A binder for this bacterial IscR-family transcriptional regulator must cover a chemically mixed surface, where greasy helical side chains lie beside lysine and arginines and a loop runs out toward the C-terminus. The problem is to bury the nonpolar groups while leaving the charged ones with either partners or water. The structures and binding effects described here, however plausible, come from computation and have not been measured.

Target sequence: MSANSRLTVAVHILSWMALVARKRADPVTSERIALSVNTNPVVIRRTLGLLHKAGLVRSHRGVNAGWTLAKSAAAITLRDVSAALEQEGPFGLHASPPNPGCPVGRGIQPALSRVYGSLDHLIQQHLARTTIEQVLADTLSMTPGSNGI

Starting binder, a 67-residue minibinder: SRKEMQSDYEDFIVAFFDNVKKLTPEVKEIFKKIVDKYPDSKEITEALKQFLKDNGKDYEKLLKEVQ

Structure prediction before any mutation:
């Protein structure tokens, strides 16, 4: 299982938009967002599309084309962002069904599904405790070098 | 105040990226205002040094250019 950076990219997009929103009301273009995130503008636009579908950002057309937050940064949790990206949990069942002639084989997927469901619930509860505003505040600490161990 | 200093730091960050990560006259003017306003703050000085370094820029060179 490879690391999934989609949540990180989406949180960075929203955090940057939240910072810019503190300073000016203009929509932010995907090109300027891509500059901060340092990634492919195609990835930025695709991610913004998912966030838009979920109601986390608004799209603007015309002279002031670009994107704005649809909610305050304090009202957007990491769970909201994870849900917008339709992220799967970190654990999956085996693609092939196990041997139905074995009691362990018959019971393993139902048993593990219950465990994985509980873990996913805990992960989502934990993500719900952190907002984009909190992430932004953490990133803007003026003591980045002094906080290193 | 600390909140005002944080906001001024944020102004520099946003201006830098609005100027496509270039030290334009606008960016230099904001930098000079911060340095003049907070000459004794180690906190914002170290933050600006690190930010500039992370973006391939030199704090001391920029400081000399704006004085």
């Amino acid at each position: 299982m490879s690391a999934n950076s989609r949540l990180t990219v989406a949180v960075h997009i929203l955090s940057w938009m939240a910072l810019v929103a503190r300073k000016r009301a203009d929509p932010v273009t995907s090109e300027r967002i891509a500059l901060s995130v340092n990634t492919n503008p195609v990835v930025i636009r695709r991610t913004l599309g998912l966030l838009h579908k979920a109601g986390l950002v608004r799209s603007h057309r015309g002279v002031n084309a670009g994107w704005t937050l649809a909610k305050s940064a304090a009202a957007i949790t990491l769970r909201d962002v994870s849900a917008a990206l339709e992220q799967e949990g970190p654990f999956g069942l085996h693609a092939s069904p196990p041997n139905p002639g074995c009691p362990v084989g018959r019971g393993i997927q139902p048993a593990l599904s219950r465990v994985y469901g509980s873990l996913d619930h805990l992960i989502q509860q934990h993500l719900a405790r952190t907002t984009i505003e909190q992430v932004l505040a953490d990133t803007l600490s003026m003591t980045p070098g002094s906080n290193g161990i | 105040s600390r909140k005002e200093m944080q906001s001024d730091y944020e102004d520099f960050i946003v201006a830098f990226f609005d100027n496509v990560k270039k030290l334009t006259p606008e960016v230099k003017e904001i930098f000079k205002k911060i340095v003049d306003k907070y000459p004794d703050s180690k906190e914002i000085t170290e933050a600006l040094k690190q930010f500039l370094k992370d973006n391939g820029k030199d704090y001391e060179k920029l400081l000399k250019e704006v004085q």

In the starting model, binder helix 1 lies across target Trp16, Leu19, Arg22, Lys23, Arg24 and Leu35, while its N-terminal end and helix 3 meet target Met142. All mutations are in the binder. Each variant is built on and compared with the reference, the best design so far, initially the starting sequence.

With M5F, D11E and D18T, all in helix 1, computed binding goes down. Phe5 lacks the contact that Met5 makes with target Met142, and Glu11 only grazes target Lys23, where Asp11 forms a salt bridge. Thr18 trades the salt bridge to target Arg24 for side-chain contact and a backbone hydrogen bond with target Arg32. The whole binder also shifts, so no single mutation can be blamed.

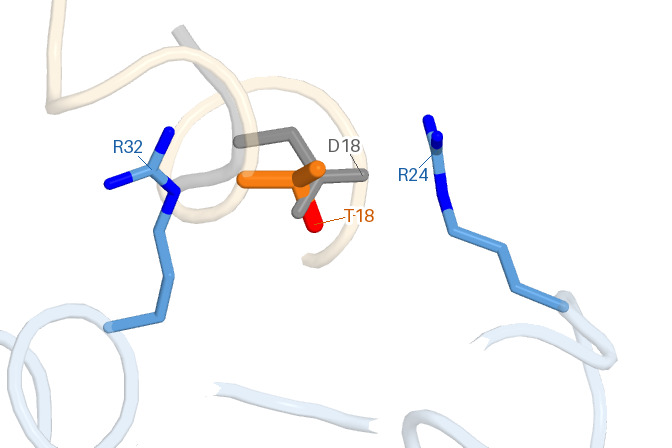
D18T beside target Arg24 and Arg32, with the old side chain gray, the new one orange and target residues blue. Throughout, dashed lines are the polar contacts of just the one model drawn; the description keeps to bonds found in a majority of the models.

The combination of Q6E, Y9K and F17I decreases predicted affinity sharply. In the reference, Gln6 hydrogen-bonds to the backbone of target Leu140, Gln6 and Tyr9 touch target Met142, and Phe17 rests against target Trp16, Leu35 and Ser36. New charges and a smaller hydrophobe could disturb both ends of helix 1, but the variant cannot be placed reliably.

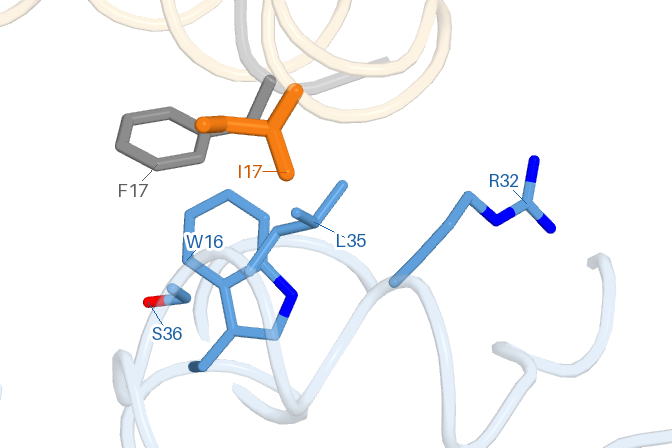
F17I with target Trp16, Arg32, Leu35 and Ser36.

Q6I alone makes the modelled interaction much weaker and leaves the binding mode uncertain. Isoleucine has no side-chain amide to hydrogen-bond with the target Leu140 backbone, and its branching is less favorable in a helix. Either could account for the loss.

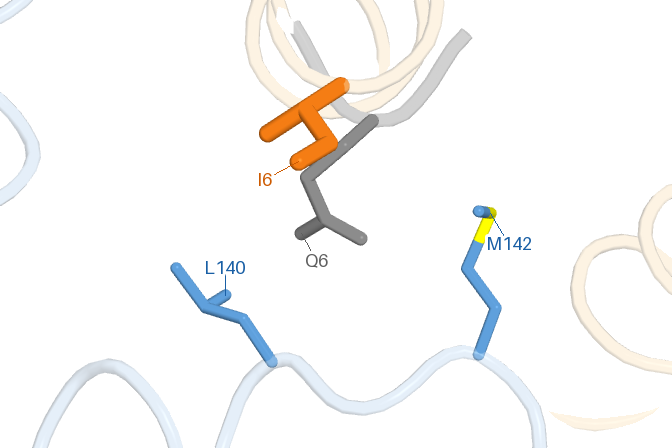
Q6I, overlaid on the reference pose, near target Leu140 and Met142.

For F17W, computed binding goes down steeply. Tryptophan reaches the same target residues as phenylalanine, Trp16, Leu35 and Ser36, but neighboring binder Ile13 loses its contact with Trp16. The larger ring may fit this patch poorly, although the contacts change little for so large an effect.

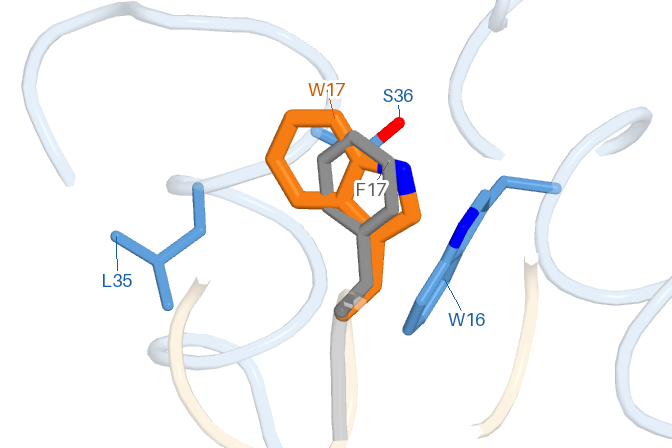
F17W with target Trp16, Leu35 and Ser36.

When D11F, K21R and A47E are combined, predicted affinity decreases greatly, and no dependable model of the complex emerges. Phe11 cannot keep the salt bridge to target Lys23, and Glu47 puts a charge where helix 3 meets nonpolar target Met142. Both are plausible liabilities, though neither is separated from the milder change at loop position 21, which only skims target Leu35.

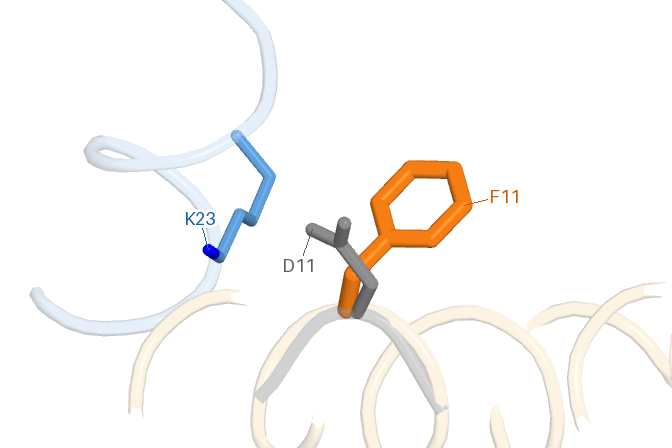
D11F, overlaid on the reference pose, beside target Lys23.

S7D, D18E and Q67D together weaken the modelled interaction. Asp7 replaces the serine's hydrogen bond to target Lys23 with a salt bridge, keeping the backbone hydrogen bond. Glu18 retains the pairing with target Arg24 and adds one with target Arg32, while position 67 stays clear of the target. The contacts do not explain the decline, and extra salt bridges evidently guarantee nothing.

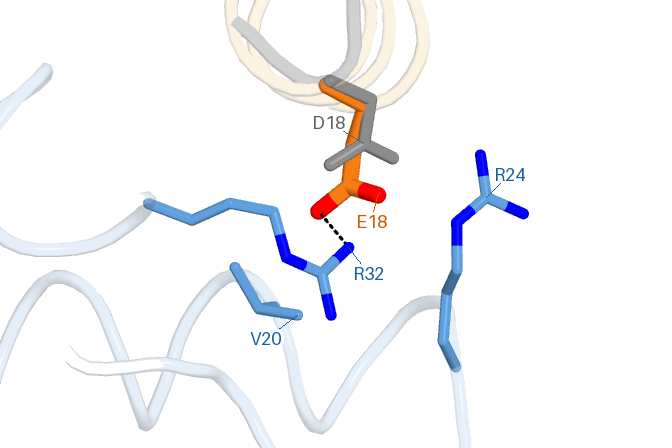
D18E with target Val20, Arg24 and Arg32.

D18W leaves predicted affinity essentially unchanged. The salt bridge to target Arg24 disappears, but the indole spreads over target Val20, Arg24, Asp26, Val28 and Arg32, with a backbone hydrogen bond to Arg32. Binder Val14 also gains contact with target Val20 and Arg24. The added burial may roughly offset the lost charge pair, and the reference stays as it is.

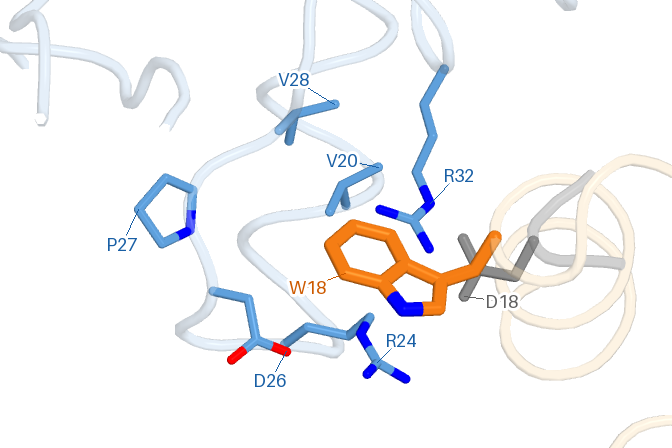
D18W among target Val20, Arg24, Asp26, Pro27, Val28 and Arg32.

Computed binding goes down with M5Y. Tyr5 makes no lasting contact with the target, and both position 5 and binder Ile44 lose touch with target Met142. Phenylalanine also failed to engage here, which suggests that a rigid ring suits this spot less well than an aliphatic chain.

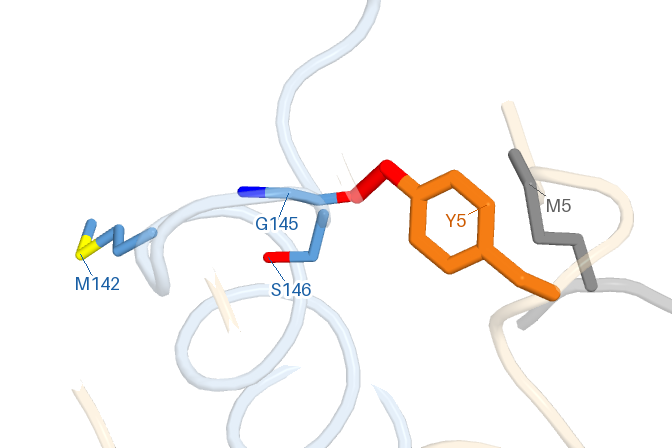
M5Y near target Met142, Gly145 and Ser146.

After I44R in helix 3, the modelled interaction is far weaker, with no trustworthy placement of the binder. Ile44 lies against target Met142 in the reference. A long, charged side chain probably disrupts this nonpolar contact, and it might also disturb the binder's own fold.

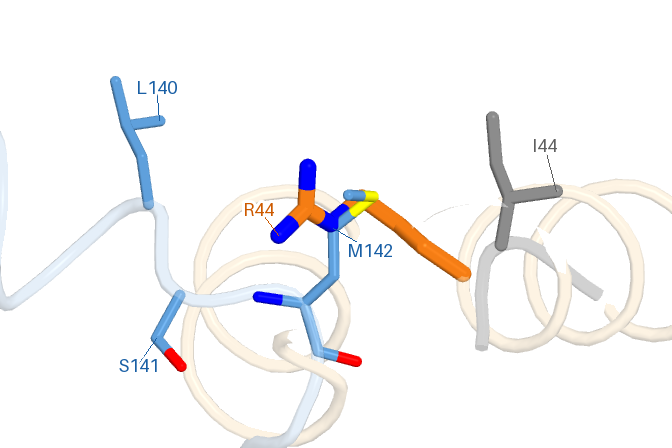
I44R, overlaid on the reference pose, near target Leu140, Ser141 and Met142.

E10F brings a large decrease in predicted affinity. Glu10 sits centrally in helix 1, touching target Leu19 and Leu140 and forming salt bridges with target Arg22 and Lys23. Phenylalanine offers hydrophobic surface but cannot balance those charges, a likely reason for the loss, though the variant's structure is too uncertain to confirm it.

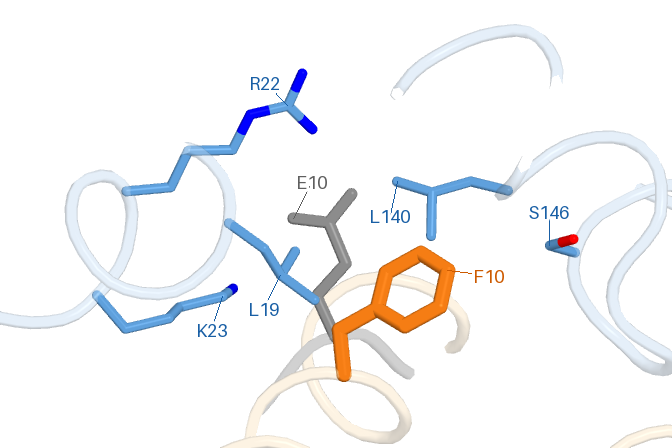
E10F with target Leu19, Arg22, Lys23, Leu140 and Ser146.

Under Q6R, Y9F and T24S, computed binding goes down a long way, and the binder's position is again unresolved. Arg6 replaces the amide that bonds to the target Leu140 backbone, and Phe9 removes a hydroxyl beside target Met142. Binder Thr24 is in a loop away from the interface. The sensitivity to Q6I makes position 6 a suspect, but the effects are not separable.

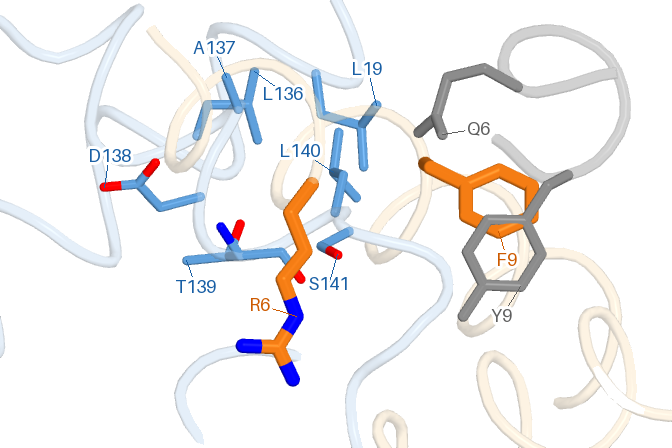
Y9F and Q6R, overlaid on the reference pose, near target Leu19 and the stretch from Leu136 to Ser141.

With D18E, V20G and K21G, predicted affinity increases. Glu18 gives up the aspartate's salt bridge but lies against target Val20, Arg24 and Arg32, making a backbone hydrogen bond to Arg32. Binder Val14 gains target Val20 and Arg24, and binder Glu26 in helix 2 now pairs with Arg24, while binder Glu10 loses its bridge to target Arg22. The new glycines, like the residues they replace, scarcely meet the target and may instead let the loop after helix 1 relax. D18E also occurred in a variant that fared worse, so the credit belongs to the set. All three mutations are carried into the new reference.

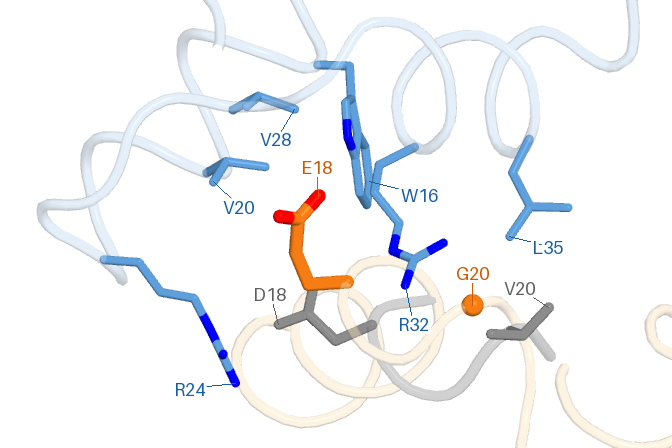
D18E and V20G with target Trp16, Val20, Arg24, Val28, Arg32 and Leu35.

On this background, A15N makes the modelled interaction weaker. Ala15 only brushes target Arg24, whereas Asn15 hydrogen-bonds to it. The new bond does not explain the result, and perhaps it fails to repay asparagine's desolvation and lower helix propensity.

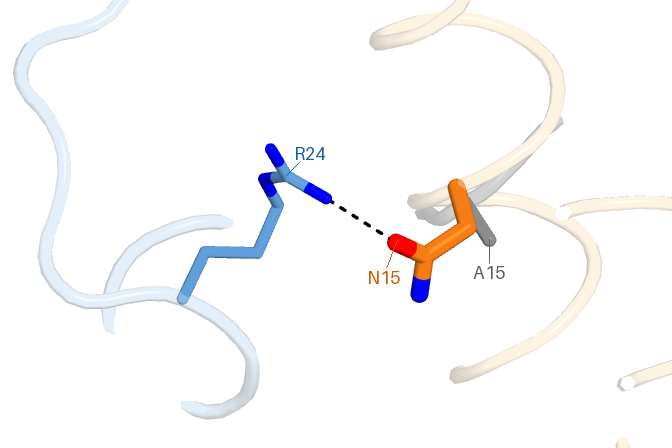
A15N beside target Arg24.

E18Q lowers computed binding. Glutamine keeps the contacts with target Val20 and Arg24 and the backbone hydrogen bond, but no longer lies against the side of target Arg32. Because the two residues are nearly the same shape, the negative charge appears useful between these arginines even without a formal salt bridge.

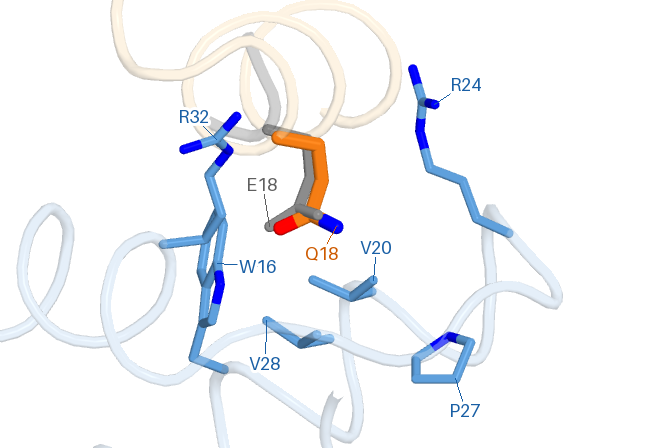
E18Q with target Trp16, Val20, Arg24, Pro27, Val28 and Arg32.

The modelled interaction gets stronger with M5L. Where Met5 touches target Met142, Leu5 touches target Pro144, and the neighboring contacts move along the target's C-terminal loop. Binder Gln6 and Tyr9 leave Met142 and gain target Gly145 and Thr143, respectively. Binder Arg2 also reaches Gly145, while binder Glu10 releases target Leu140. A compact, helix-favoring leucine seems to support this different seating of the loop, and the variant becomes the reference.

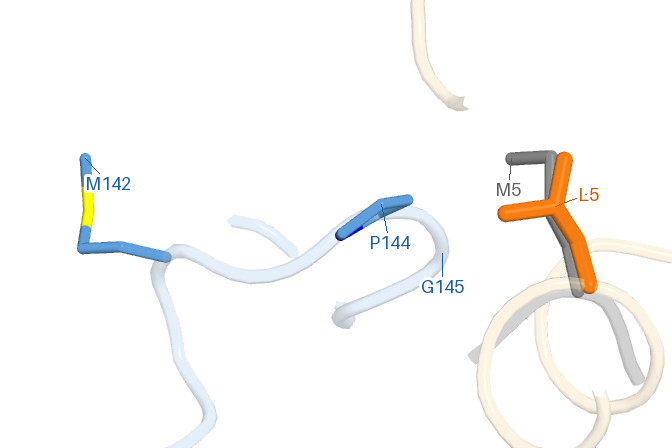
M5L with target Met142, Pro144 and Gly145.

E43K in helix 3 decreases predicted affinity substantially. Glu43 rests on target Pro144 and hydrogen-bonds to the backbone of target Gly145, whereas Lys43 touches target Ile149 instead. Binder Arg2, Leu5 and Tyr9 also lose contacts with this loop. The carboxylate probably helps pin the loop by accepting a hydrogen bond, which lysine cannot do.

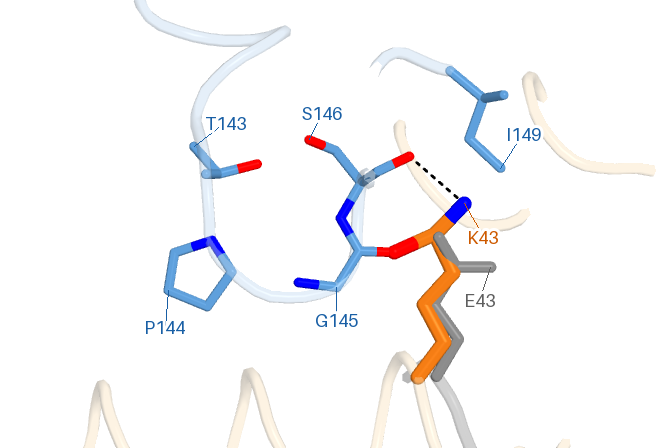
E43K with target Thr143 through Ser146 and Ile149.

L5M, Q6R and Y9F send computed binding far down. Met5 still reaches target Pro144, and Phe9 keeps target Thr143 and Pro144. Arg6, however, loses the glutamine's contacts with target Gly145 and Ser146 and only skirts the loop, while binder Glu10 loses its close fit against target Lys23. Position 6 is again suspect, but this variant also undoes the favorable leucine.

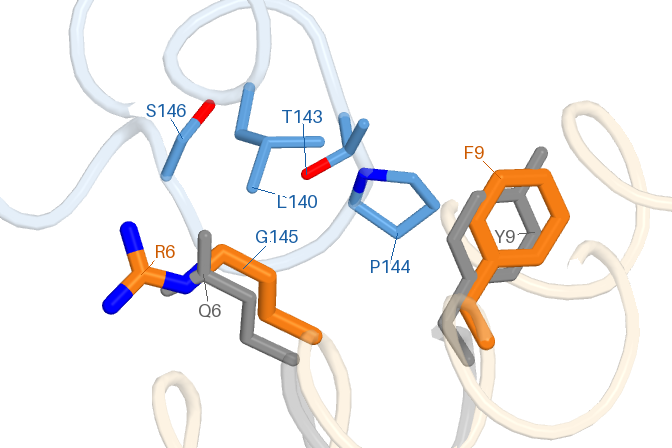
Q6R and Y9F with target Leu140 and Thr143 through Ser146.

The modelled interaction becomes much weaker with F17L, N19Q and E43D. Leu17 keeps target Trp16 but exchanges target Leu35 for Ser36, and position 19 remains peripheral to target Arg24 and Arg32. Asp43 hardly reaches target Pro144 and Gly145, and binder Arg2, Leu5 and Gln6 lose loop contacts. Reach may matter as well as charge at position 43, though the change at 17 could also contribute.

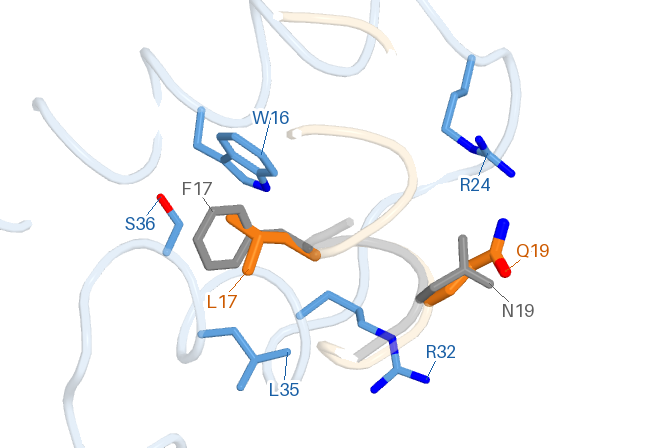
F17L and N19Q with target Trp16, Arg24, Arg32, Leu35 and Ser36.

For E26A in helix 2, predicted affinity decreases markedly. Alanine cannot make the salt bridge to target Arg24 and has no persistent target contact. At the far end of the interface, binder Arg2, Leu5 and Gln6 lose contacts with target Pro144 and Gly145, suggesting that this charge pair helps set the overall binding geometry.

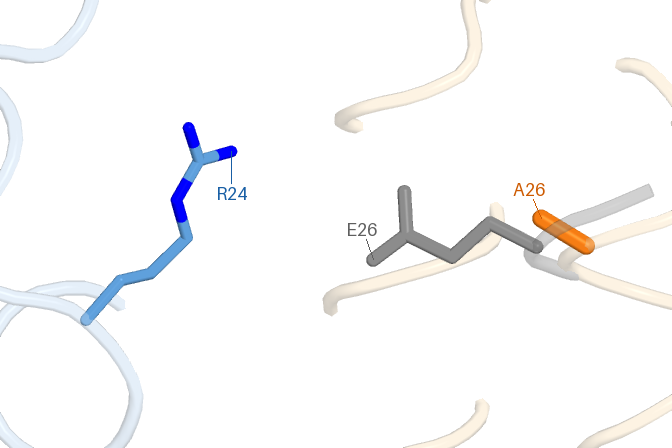
E26A near target Arg24.

The best design overall carries M5L, D18E, V20G and K21G. Its predicted affinity is far higher than that of the starting binder, and its interface is modelled with confidence.

Final sequence: SRKELQSDYEDFIVAFFENGGKLTPEVKEIFKKIVDKYPDSKEITEALKQFLKDNGKDYEKLLKEVQ

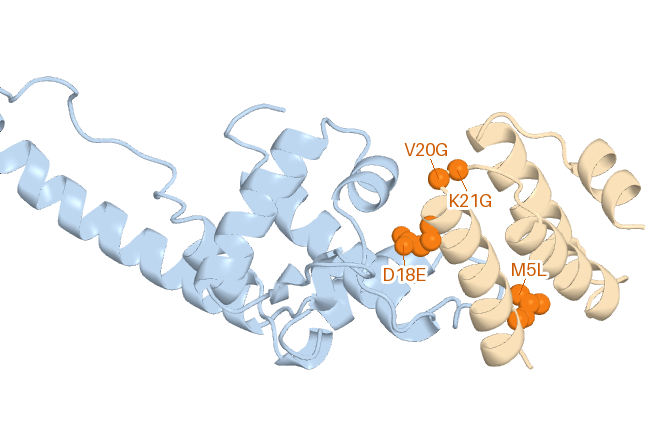
The final complex, with the target pale blue, the binder pale orange and side chains that differ from the start as orange spheres.

The predictions favor a binder whose first helix spans the site with a hydrophobic stripe. Binder Ile13 and Phe17 cover target Trp16, Phe17 also meets target Leu35, and Val14 lies on target Leu19 and Val20. Polar and acidic side chains flank this stripe: binder Ser7, Glu10 and Asp11 engage target Lys23, Glu18 sits between target Arg24 and Arg32, and Glu26 pairs with Arg24. Glycines at binder positions 20 and 21 are favored only as tested, together with Glu18.

At the target's C-terminal loop, the models prefer nonpolar contact around Pro144 from binder Leu5, Tyr9, Ile44 and Ala47. Binder Gln6 lies along target Gly145 and Ser146, while binder Glu43 and Arg2 hydrogen-bond to the loop's backbone. The predictions argue against aromatic rings at binder positions 5 and 10, tryptophan at 17, asparagine at 15, positive charge at 43 or 44, replacing Gln6, and neutralizing Glu18 or Glu26. An added hydrogen bond or salt bridge is not by itself a sign of stronger computed binding.